Scientist: The target is an ankyrin repeat domain-containing protein from Nocardiaceae, possibly just one domain of it: MTEPTPSDLTALRARAAGGDQDAIDELVEQGTVDDLRSLAAAGNSDAVDMLVERAGEREDRDELQRLAAGGSQDAADILEELDG

The starting antibody Fv, numbered sequentially along each chain, is: VH: QVQLVQSGAEVKKPGASVKVSCKASGYTFDDDLIHWVRQAPGQRLEWMGDIDFLNGKAGYNQKFKGRVTITRDTSASTAYMELSSLRSEDTAVYYCARSRLFAFASWGQGTLVTVSS VL: DIVMTQSPLSLPVTPGEPASISCRSRQSLLRKNGKTYLAWYLQKPGQSPQLLIYKVSNRASGVPDRFSGSGSGTDFTLKISRVEAEDVGVYYCFQRVGKPLTFGGGTKLEIK

This is the structural model for those sequences.
């Protein structure tokens, strides 16, 4: 099995933009933070979970607040837990 | 598929330190969350800590706080775990793992560390 | 620490038959966001662990559909509908809800 290359990510991004769910799932697994942010903005809950996990683990209230303002109920819930 | 390649097996005496490396093969760790997990012979997997490659912040299992240091070298796409003041019960296979979706999606091959007199 | 307890510790199975593995946590793994971060790993003899299931019931990429996960709260189950020889190894449940992150004690699946 050959390892992924930058061109492989480009192909994944193109397929994901076309709605290919397998490509979306693989992009969440292999993509960059920017890919995760794009997927989160489009409503992908796994990408939101990853972003929220990192911010929550570090207690990064600013990032959690940005994610919540962007519509993430998960980020809002985590902020409430941190404030409790 | 991400491949994580770890440094080779080590034999140490009690009281020494060990530093295990974990390098991405054909992939760059720019913004990954990398965890360290160990497994003593016949025992369950035990989480030691992690590092966020984006900002270099590490988190630790309190059991190991004071003895474990997790670092990264972004230019080499390599994470390191150093365990000091080794004891015989630290004999284990040490794994690095890449986190995605609140799970360890990719694992290194493991590094056996043997601590004996 | 969130204690994770698996049963059985050893599970001999005839090939082609189903298998079921239980994982129980000492406290609820349900987060306020309504999600439960419970995963299952398989460690085949002489190999590193590999991810099977994440978030209770989602199969990881490349995992056959004979594997399924279920459960909620403190009770979780991994099922294999038809065990194959390649399924031999130790299965671990894992929580990513509270620190330290913890694994179950393992269930060794063997062919009898």
């Amino acid at each position: 099995m050959t390892e992924p290359t930058p061109s492989d990510l480009t192909a994944l991004r193109a397929r994901a933009a076309g709605g290919d769910q397998d490509a979306i799932d693989e992009l969440v697994e292999q993509g960059t933070v920017d890919d995760l942010r794009s997927l989160a903005a489009a409503g992908n809950s796994d990408a939101v979970d990853m972003l929220v996990e990192r911010a929550g683990e570090r207690e990064d209230r600013d990032e959690l607040q940005r994610l919540a303002a962007g519509g993430s109920q998960d980020a809002a819930d985590i902020l409430e837990e941190l404030d409790g | 598929q991400v491949q994580l390649v770890q440094s080779g097996a080590e034999v140490k005496k009690p009281g020494a330190s060990v530093k295990v490396s974990c390098k991405a093969s054909g992939y760059t760790f720019d913004d990954d969350l990398i965890h360290w997990v160990r497994q003593a012979p016949g025992q369950r997997l035990e989480w030691m800590g992690d590092i966020d490659f984006l900002n270099g912040k590490a988190g630790y299992n309190q059991k190991f706080k004071g003895r474990v240091t997790i670092t990264r070298d972004t230019s080499a796409s390599t994470a390191y775990m150093e365990l000091s003041s080794l004891r015989s019960e630290d004999t284990a296979v040490y794994y690095c793992a890449r986190s995605r979706l609140f799970a360890f999606a990719s694992w290194g091959q493991g590094t056996l560390v043997t601590v004996s007199s | 620490d969130i204690v994770m307890t698996q049963s059985p510790l050893s599970l001999p199975v005839t090939p082609g038959e189903p298998a079921s593995i239980s994982c129980r946590s000492r406290q609820s793994l349900l987060r306020k966001n309504g999600k439960t971060y419970l995963a299952w790993y398989l460690q085949k003899p002489g190999q590193s662990p590999q991810l099977l299931i994440y978030k209770v019931s989602n199969r990881a990429s490349g995992v056959p559909d004979r594997f399924s996960g279920s459960g909620s709260g403190t009770d979780f189950t991994l099922k294999i509908s038809r065990v194959e020889a390649e399924d031999v190894g130790v299965y671990y449940c894992f929580q990513r809800v509270g620190k330290p992150l913890t694994f179950g004690g393992g269930t060794k699946l063997e062919i009898k």

Colleague: Every structure and binding outcome here is computed, not measured.

Scientist: What happens with heavy-chain F102Y in CDR-H3 together with light-chain N33G in CDR-L1?

Colleague: This mutant ranks higher than the start and becomes the template, the design that further substitutions build on. Like the phenylalanine, Y102 rests against target E53, but it also hydrogen-bonds to that residue's backbone and reaches target D49. Light-chain G33 trades contact with target D74 for a backbone hydrogen bond to D77. The pose moves too, and this comparison cannot divide the credit between the substitutions.

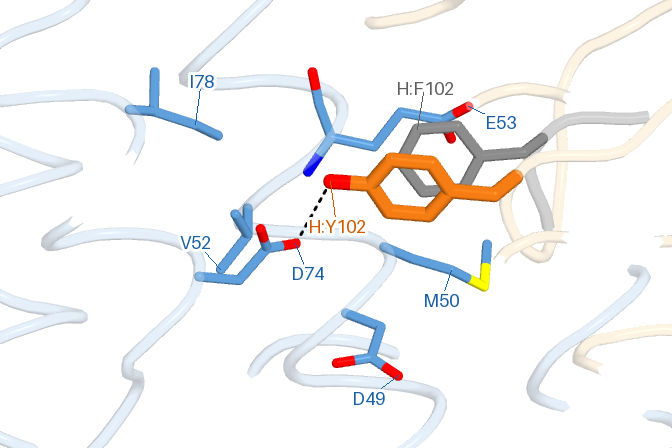
Heavy-chain F102Y is shown near target D49 and E53, with the old side chain gray, the new one orange and target residues blue. The close-ups each come from a single predicted structure, whose polar contacts are dashed; the description keeps to bonds found in a majority of the models.

Scientist: What about heavy-chain N55D, in CDR-H2?

Colleague: It ranks about level with the template, which stays. The asparagine only grazes target R58, and the aspartate finds no lasting partner despite its complementary charge. Elsewhere, heavy-chain R100 loses a hydrogen bond to the backbone of target E29.

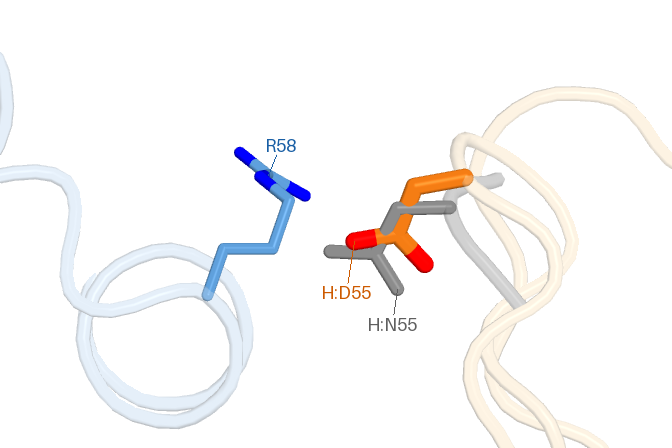
Heavy-chain N55D is shown with target R58.

Scientist: And its neighbour, heavy-chain L54I?

Colleague: The two are comparable by the score, so leucine stays. Leucine lies against target R58, whereas isoleucine, branching closer to the backbone, just brushes it. That packing seems to contribute little.

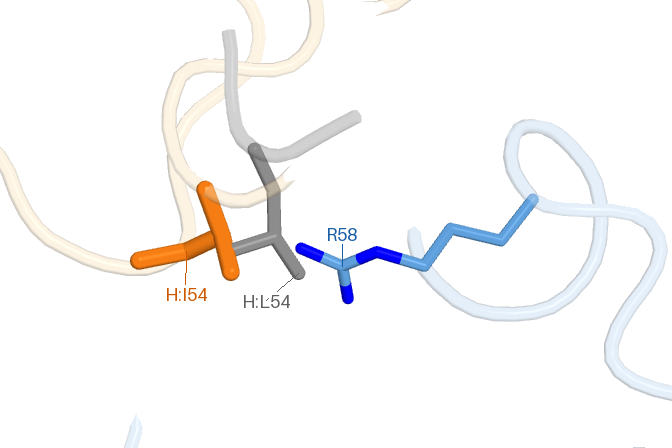
Heavy-chain L54I appears beside target R58.

Scientist: How does heavy-chain L101H, in CDR-H3, fare?

Colleague: It is a better predicted binder and becomes the template. Leucine sits against target E29, D46 and M50, while histidine hydrogen-bonds to target E53. A polar ring plausibly suits this largely acidic patch better than a hydrocarbon does. The binder also repositions: heavy-chain S99 gains a hydrogen bond to target E57 and heavy-chain Y102 meets target G56, though heavy-chain D31 and D52 each give up a salt bridge.

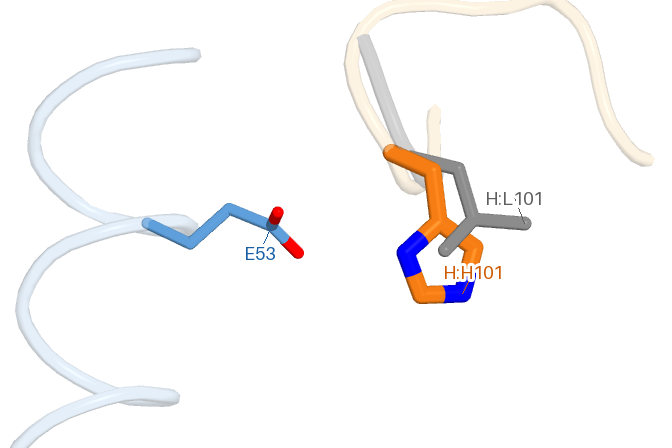
Heavy-chain L101H is shown with target E53, the old binder overlaid on the new pose.

Scientist: What does heavy-chain D30P/D52G do, across CDR-H1 and CDR-H2?

Colleague: The pair ranks lower and is dropped. D30 touches target T32, and D52 both leans on target R58 and forms a salt bridge with it. Neither replacement holds a contact, and the pose changes. Losing the charge pair is a likely cost, but proline and glycine also alter loop flexibility, and the two effects are not separated.

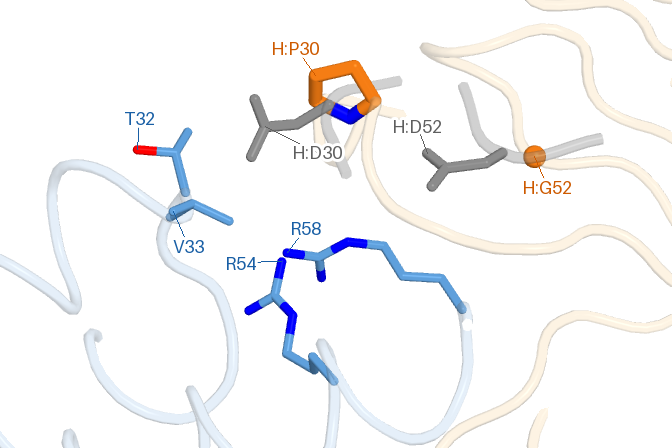
Heavy-chain D30P/D52G is shown with target T32, V33, R54 and R58.

Scientist: Does light-chain S61W, in CDR-L2, change anything?

Colleague: The ranking hardly moves, and the template is kept. Serine has no stable contact, and even the bulky tryptophan only skims target M1 and T2 at the amino terminus.

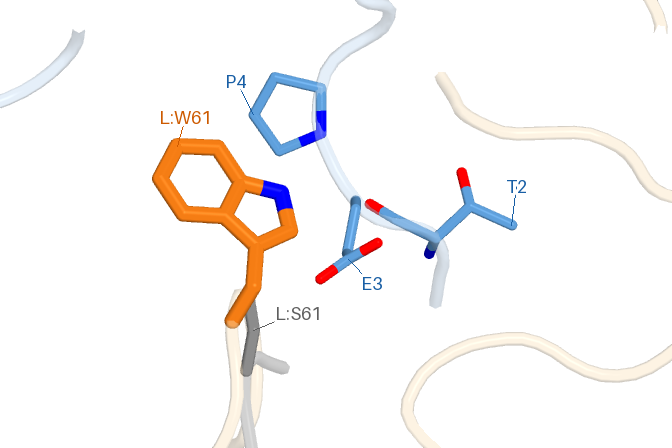
Light-chain S61W is drawn near target T2, E3 and P4.

Scientist: Suppose the phenylalanine returns, with heavy-chain Y102F?

Colleague: That is a far poorer predicted binder, so tyrosine stays. In the template, Y102 lies along target E53, G56 and E57, hydrogen-bonding to E57 through both its backbone and its side chain. Phenylalanine instead sits by target D49, V52 and E53 in an altered pose, and heavy-chain S99 and H101 lose their hydrogen bonds to target E57 and E53. Since only a hydroxyl is removed, that group appears to help hold the whole loop in register.

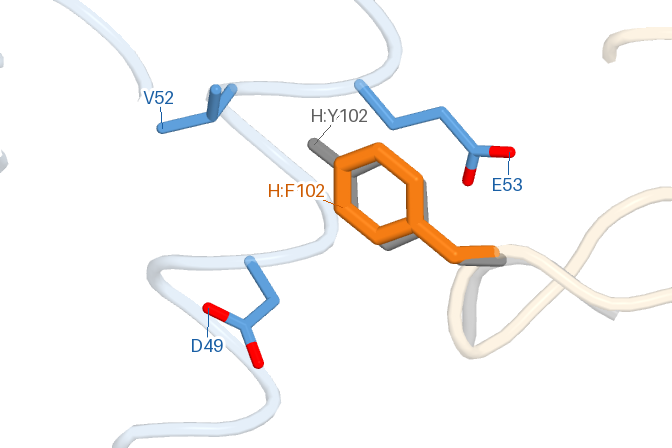
Heavy-chain Y102F is shown with target D49, V52 and E53, the old binder overlaid on the new pose.

Scientist: In the same loop, how about heavy-chain R100P?

Colleague: It is inferior by the score and is not kept. Arginine presses against target R54 despite their shared positive charge, while proline makes only glancing contact with target E57. A new backbone hydrogen bond from heavy-chain H101 to target E53 does not make up the difference. The long side chain's reach may outweigh its charge repulsion.

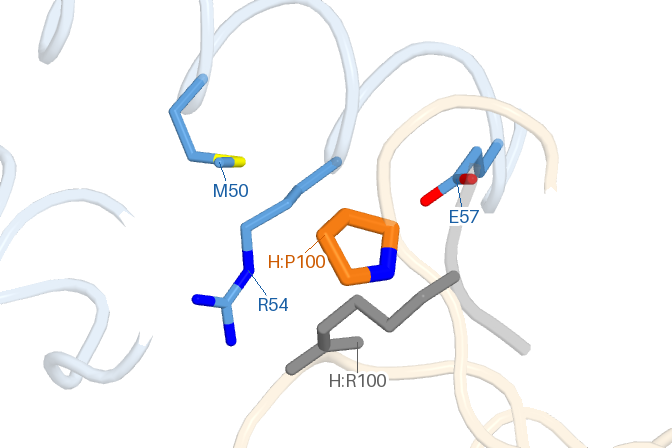
Heavy-chain R100P appears with target M50, R54 and E57.

Scientist: What comes of heavy-chain F29L, in CDR-H1?

Colleague: The mutant is superior by the score and takes over as the template. Neither residue engages the target consistently, and neighbouring heavy-chain D30 loses its contact with target T32, so the contacts don't explain the gain. An effect on the loop's internal packing is possible, but only a guess.

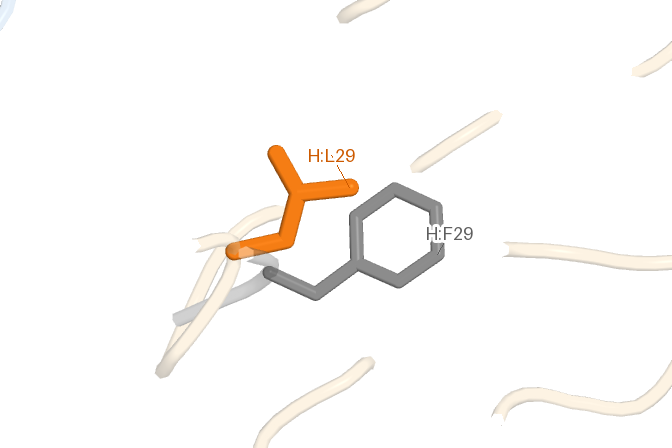
Heavy-chain F29L is shown with no target residue near enough to draw.

Scientist: And light-chain G98R, in CDR-L3?

Colleague: It ranks much the same, and glycine is retained. The target is rich in acidic residues, but the arginine, like the glycine, settles on none of them.

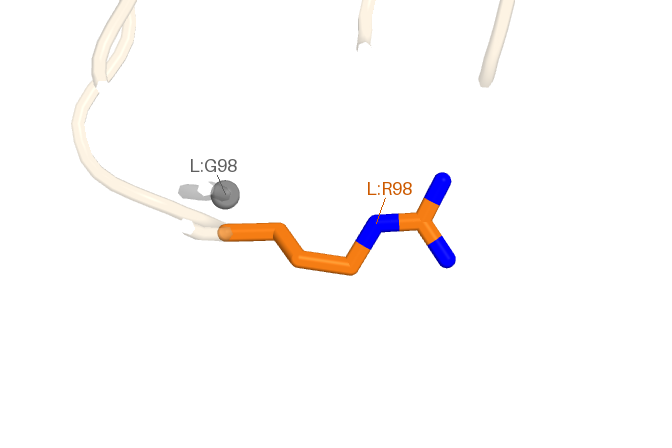
Light-chain G98R is shown without target residues, none being close enough.

Scientist: What is the result for heavy-chain Y102K?

Colleague: Lysine ranks lower, leaving the template unchanged. It still touches target E57, but lacks tyrosine's hydrogen bonds there and its contact with target E53 and G56. Light-chain R96 also loses a hydrogen bond to the E57 backbone. A positive charge might seem ideal between glutamates, yet it forms no salt bridge and apparently cannot replace the hydroxyl-bearing ring.

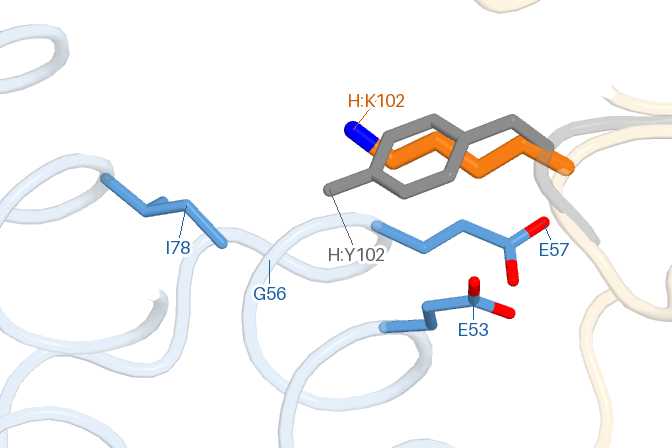
Heavy-chain Y102K is drawn among target E53, G56, E57 and I78.

Scientist: How does light-chain R96G, in CDR-L3, compare?

Colleague: It is a better predicted binder, and it is carried forward as the template. Arginine lies against target E57, forming a salt bridge and a hydrogen bond to its backbone, and glycine gives all that up. Heavy-chain Y102 also loses its own backbone's bond to E57, while heavy-chain R100 gains contact with target M50. These changes don't readily account for the improvement. Perhaps removing a large side chain gives CDR-H3 room to settle.

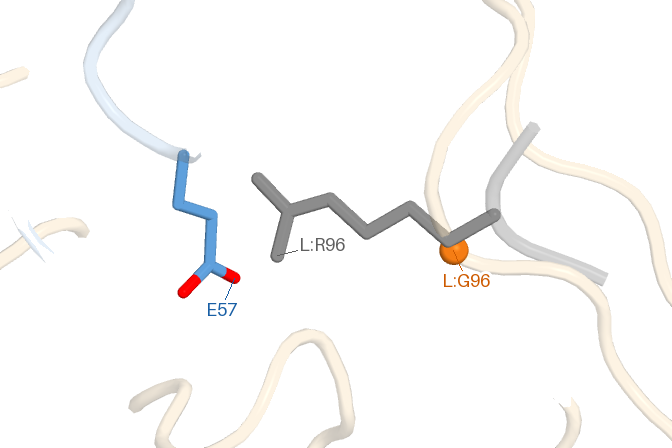
Light-chain R96G is shown beside target E57.

Scientist: Back in CDR-H1, what about heavy-chain D32Q?

Colleague: It ranks far lower and is discarded. Aspartate forms a salt bridge with target R54, whereas neutral glutamine merely brushes R54 and R58. As the pose moves, heavy-chain Y27 leaves target L9, and heavy-chain D31 swaps its hold on target T32 and the V33 backbone for R58. The charge pair seems to anchor this loop.

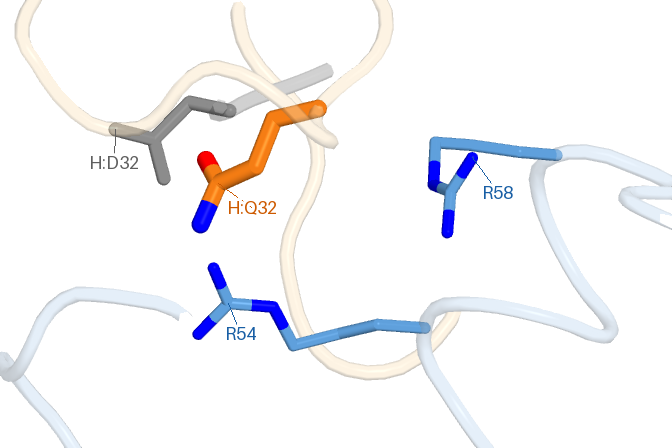
Heavy-chain D32Q appears with target R54 and R58.

Scientist: Where does light-chain Y37L, in CDR-L1, land?

Colleague: It is a poorer predicted binder, so Y37 remains. Tyrosine only grazes target E53, and leucine has no persistent contact. Heavy-chain Y102 regains its backbone bond to target E57, but heavy-chain R100 comes away from target M50. With so little direct contact, Y37 may matter mainly as a support for CDR-H3.

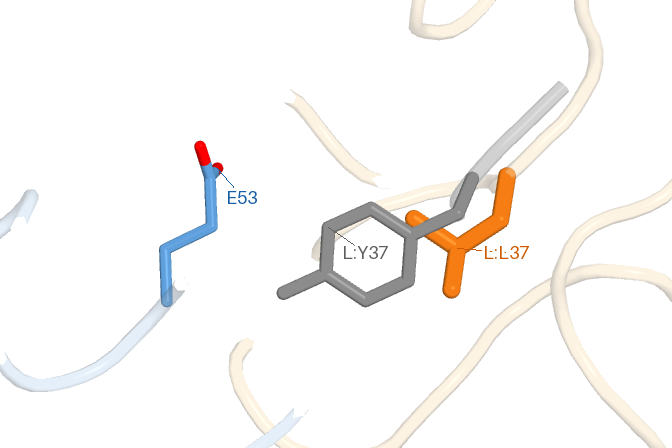
Light-chain Y37L is drawn with target E53.

Scientist: What if a charge is reversed, with heavy-chain R100E?

Colleague: By the score it is inferior, and the template stands. Arginine now hydrogen-bonds to the backbone of target E29 and rests on M50. Glutamate removes the like-charge pairing with target R54, but does no more than skim target E57. Heavy-chain D31 and D32 also lose a hydrogen bond and a salt bridge to R54, respectively. As with proline, losing arginine's reach and hydrogen-bond donors probably costs more than relieving the repulsion saves.

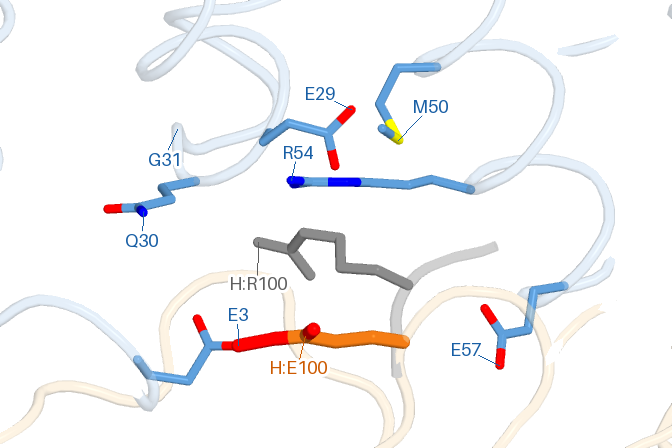
Heavy-chain R100E is shown with target residues including E29, M50, R54 and E57.

Scientist: And the CDR-H3 pair, heavy-chain R98G/R100E?

Colleague: This mutant ranks far below the template and is set aside. Glycine loses R98's hydrogen bond to target Q30. In the displaced pose, E100 lacks the arginine's contacts and sits near target E3, another negative charge, while heavy-chain D31 loses its bonds to target R54. The drop exceeds that of R100E alone, suggesting that R98 contributes, at least in this background.

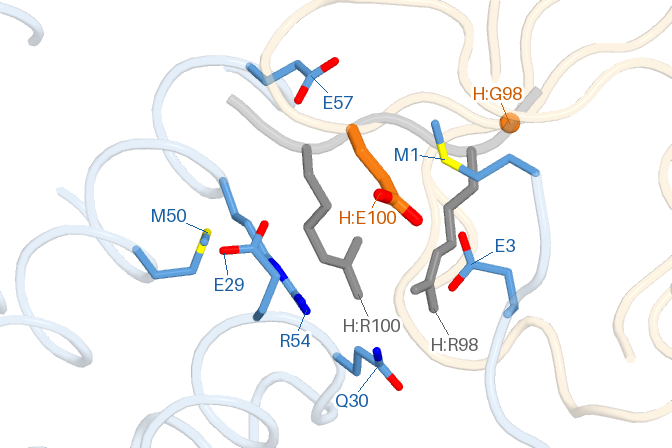
Heavy-chain R98G/R100E is shown with target residues including E3, E29, Q30 and R54.

Scientist: What does heavy-chain L54G give?

Colleague: An about equal predicted binder, so the template is unchanged. Leucine by now scarcely reaches target R58, and glycine makes no regular contact. Heavy-chain D31 loses its contact with target T32 and its salt bridge to R54 at little apparent cost. Together with L54I, this suggests a tolerant position.

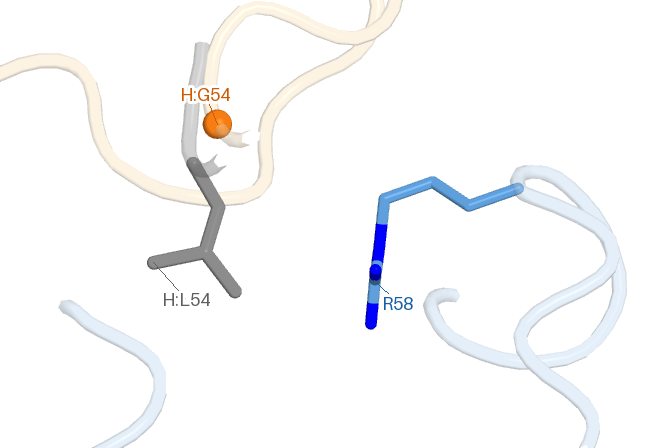
Heavy-chain L54G is drawn near target R58.

Scientist: How about heavy-chain Y102I?

Colleague: Isoleucine ranks lower and is not adopted. It keeps contact with target E53, but not with G56 or E57, and its side chain cannot hydrogen-bond to the E57 backbone. Heavy-chain H101 also loses its bond to target E53, and light-chain K99 its salt bridge to target E59. Hydrophobic bulk alone seems insufficient, as with phenylalanine.

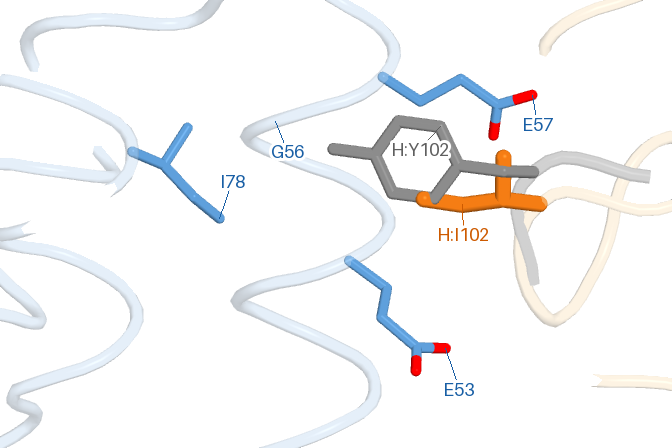
Heavy-chain Y102I appears among target E53, G56, E57 and I78.

Scientist: Which design is best overall?

Colleague: The one carrying heavy-chain F29L/L101H/F102Y and light-chain N33G/R96G. It is a far better predicted binder than the start, with a confidently modelled interface. Its sequence is: VH: QVQLVQSGAEVKKPGASVKVSCKASGYTLDDDLIHWVRQAPGQRLEWMGDIDFLNGKAGYNQKFKGRVTITRDTSASTAYMELSSLRSEDTAVYYCARSRHYAFASWGQGTLVTVSS VL: DIVMTQSPLSLPVTPGEPASISCRSRQSLLRKGGKTYLAWYLQKPGQSPQLLIYKVSNRASGVPDRFSGSGSGTDFTLKISRVEAEDVGVYYCFQGVGKPLTFGGGTKLEIK

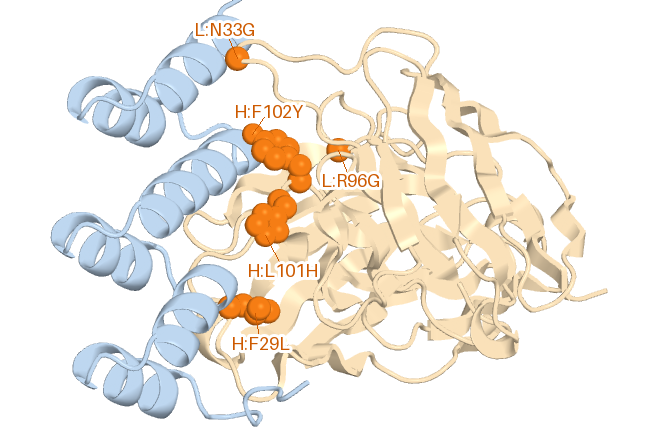
The whole final complex shows the target in pale blue and the binder in pale orange, with side chains that differ from the start as orange spheres.

Scientist: So what does this target want from a binder?

Colleague: The predictions favor a CDR-H3 that hydrogen-bonds to the target's acidic helices. That means tyrosine at heavy-chain 102, spanning target E53, G56 and E57, and histidine at heavy-chain 101, bonding to target E29 and E53. Heavy-chain R98 and R100 supply long donors for target Q30 and the E29 backbone.

Opposite the target's basic R54 and R58, they favor acids, especially heavy-chain D32 and probably D52. Light-chain R31, K32, K35, K55 and K99 pair with target E81, E80, D74, E53 and E59, respectively, though no mutant tests those pairs directly. Heavy-chain L29 and light-chain Y37 and G96 are preferred despite little or no target contact.

The predictions argue against replacing heavy-chain Y102, neutralizing D32, or trading R100 for proline or glutamate. Extra charge or bulk at the margins, where it finds no firm partner, brings no predicted gain.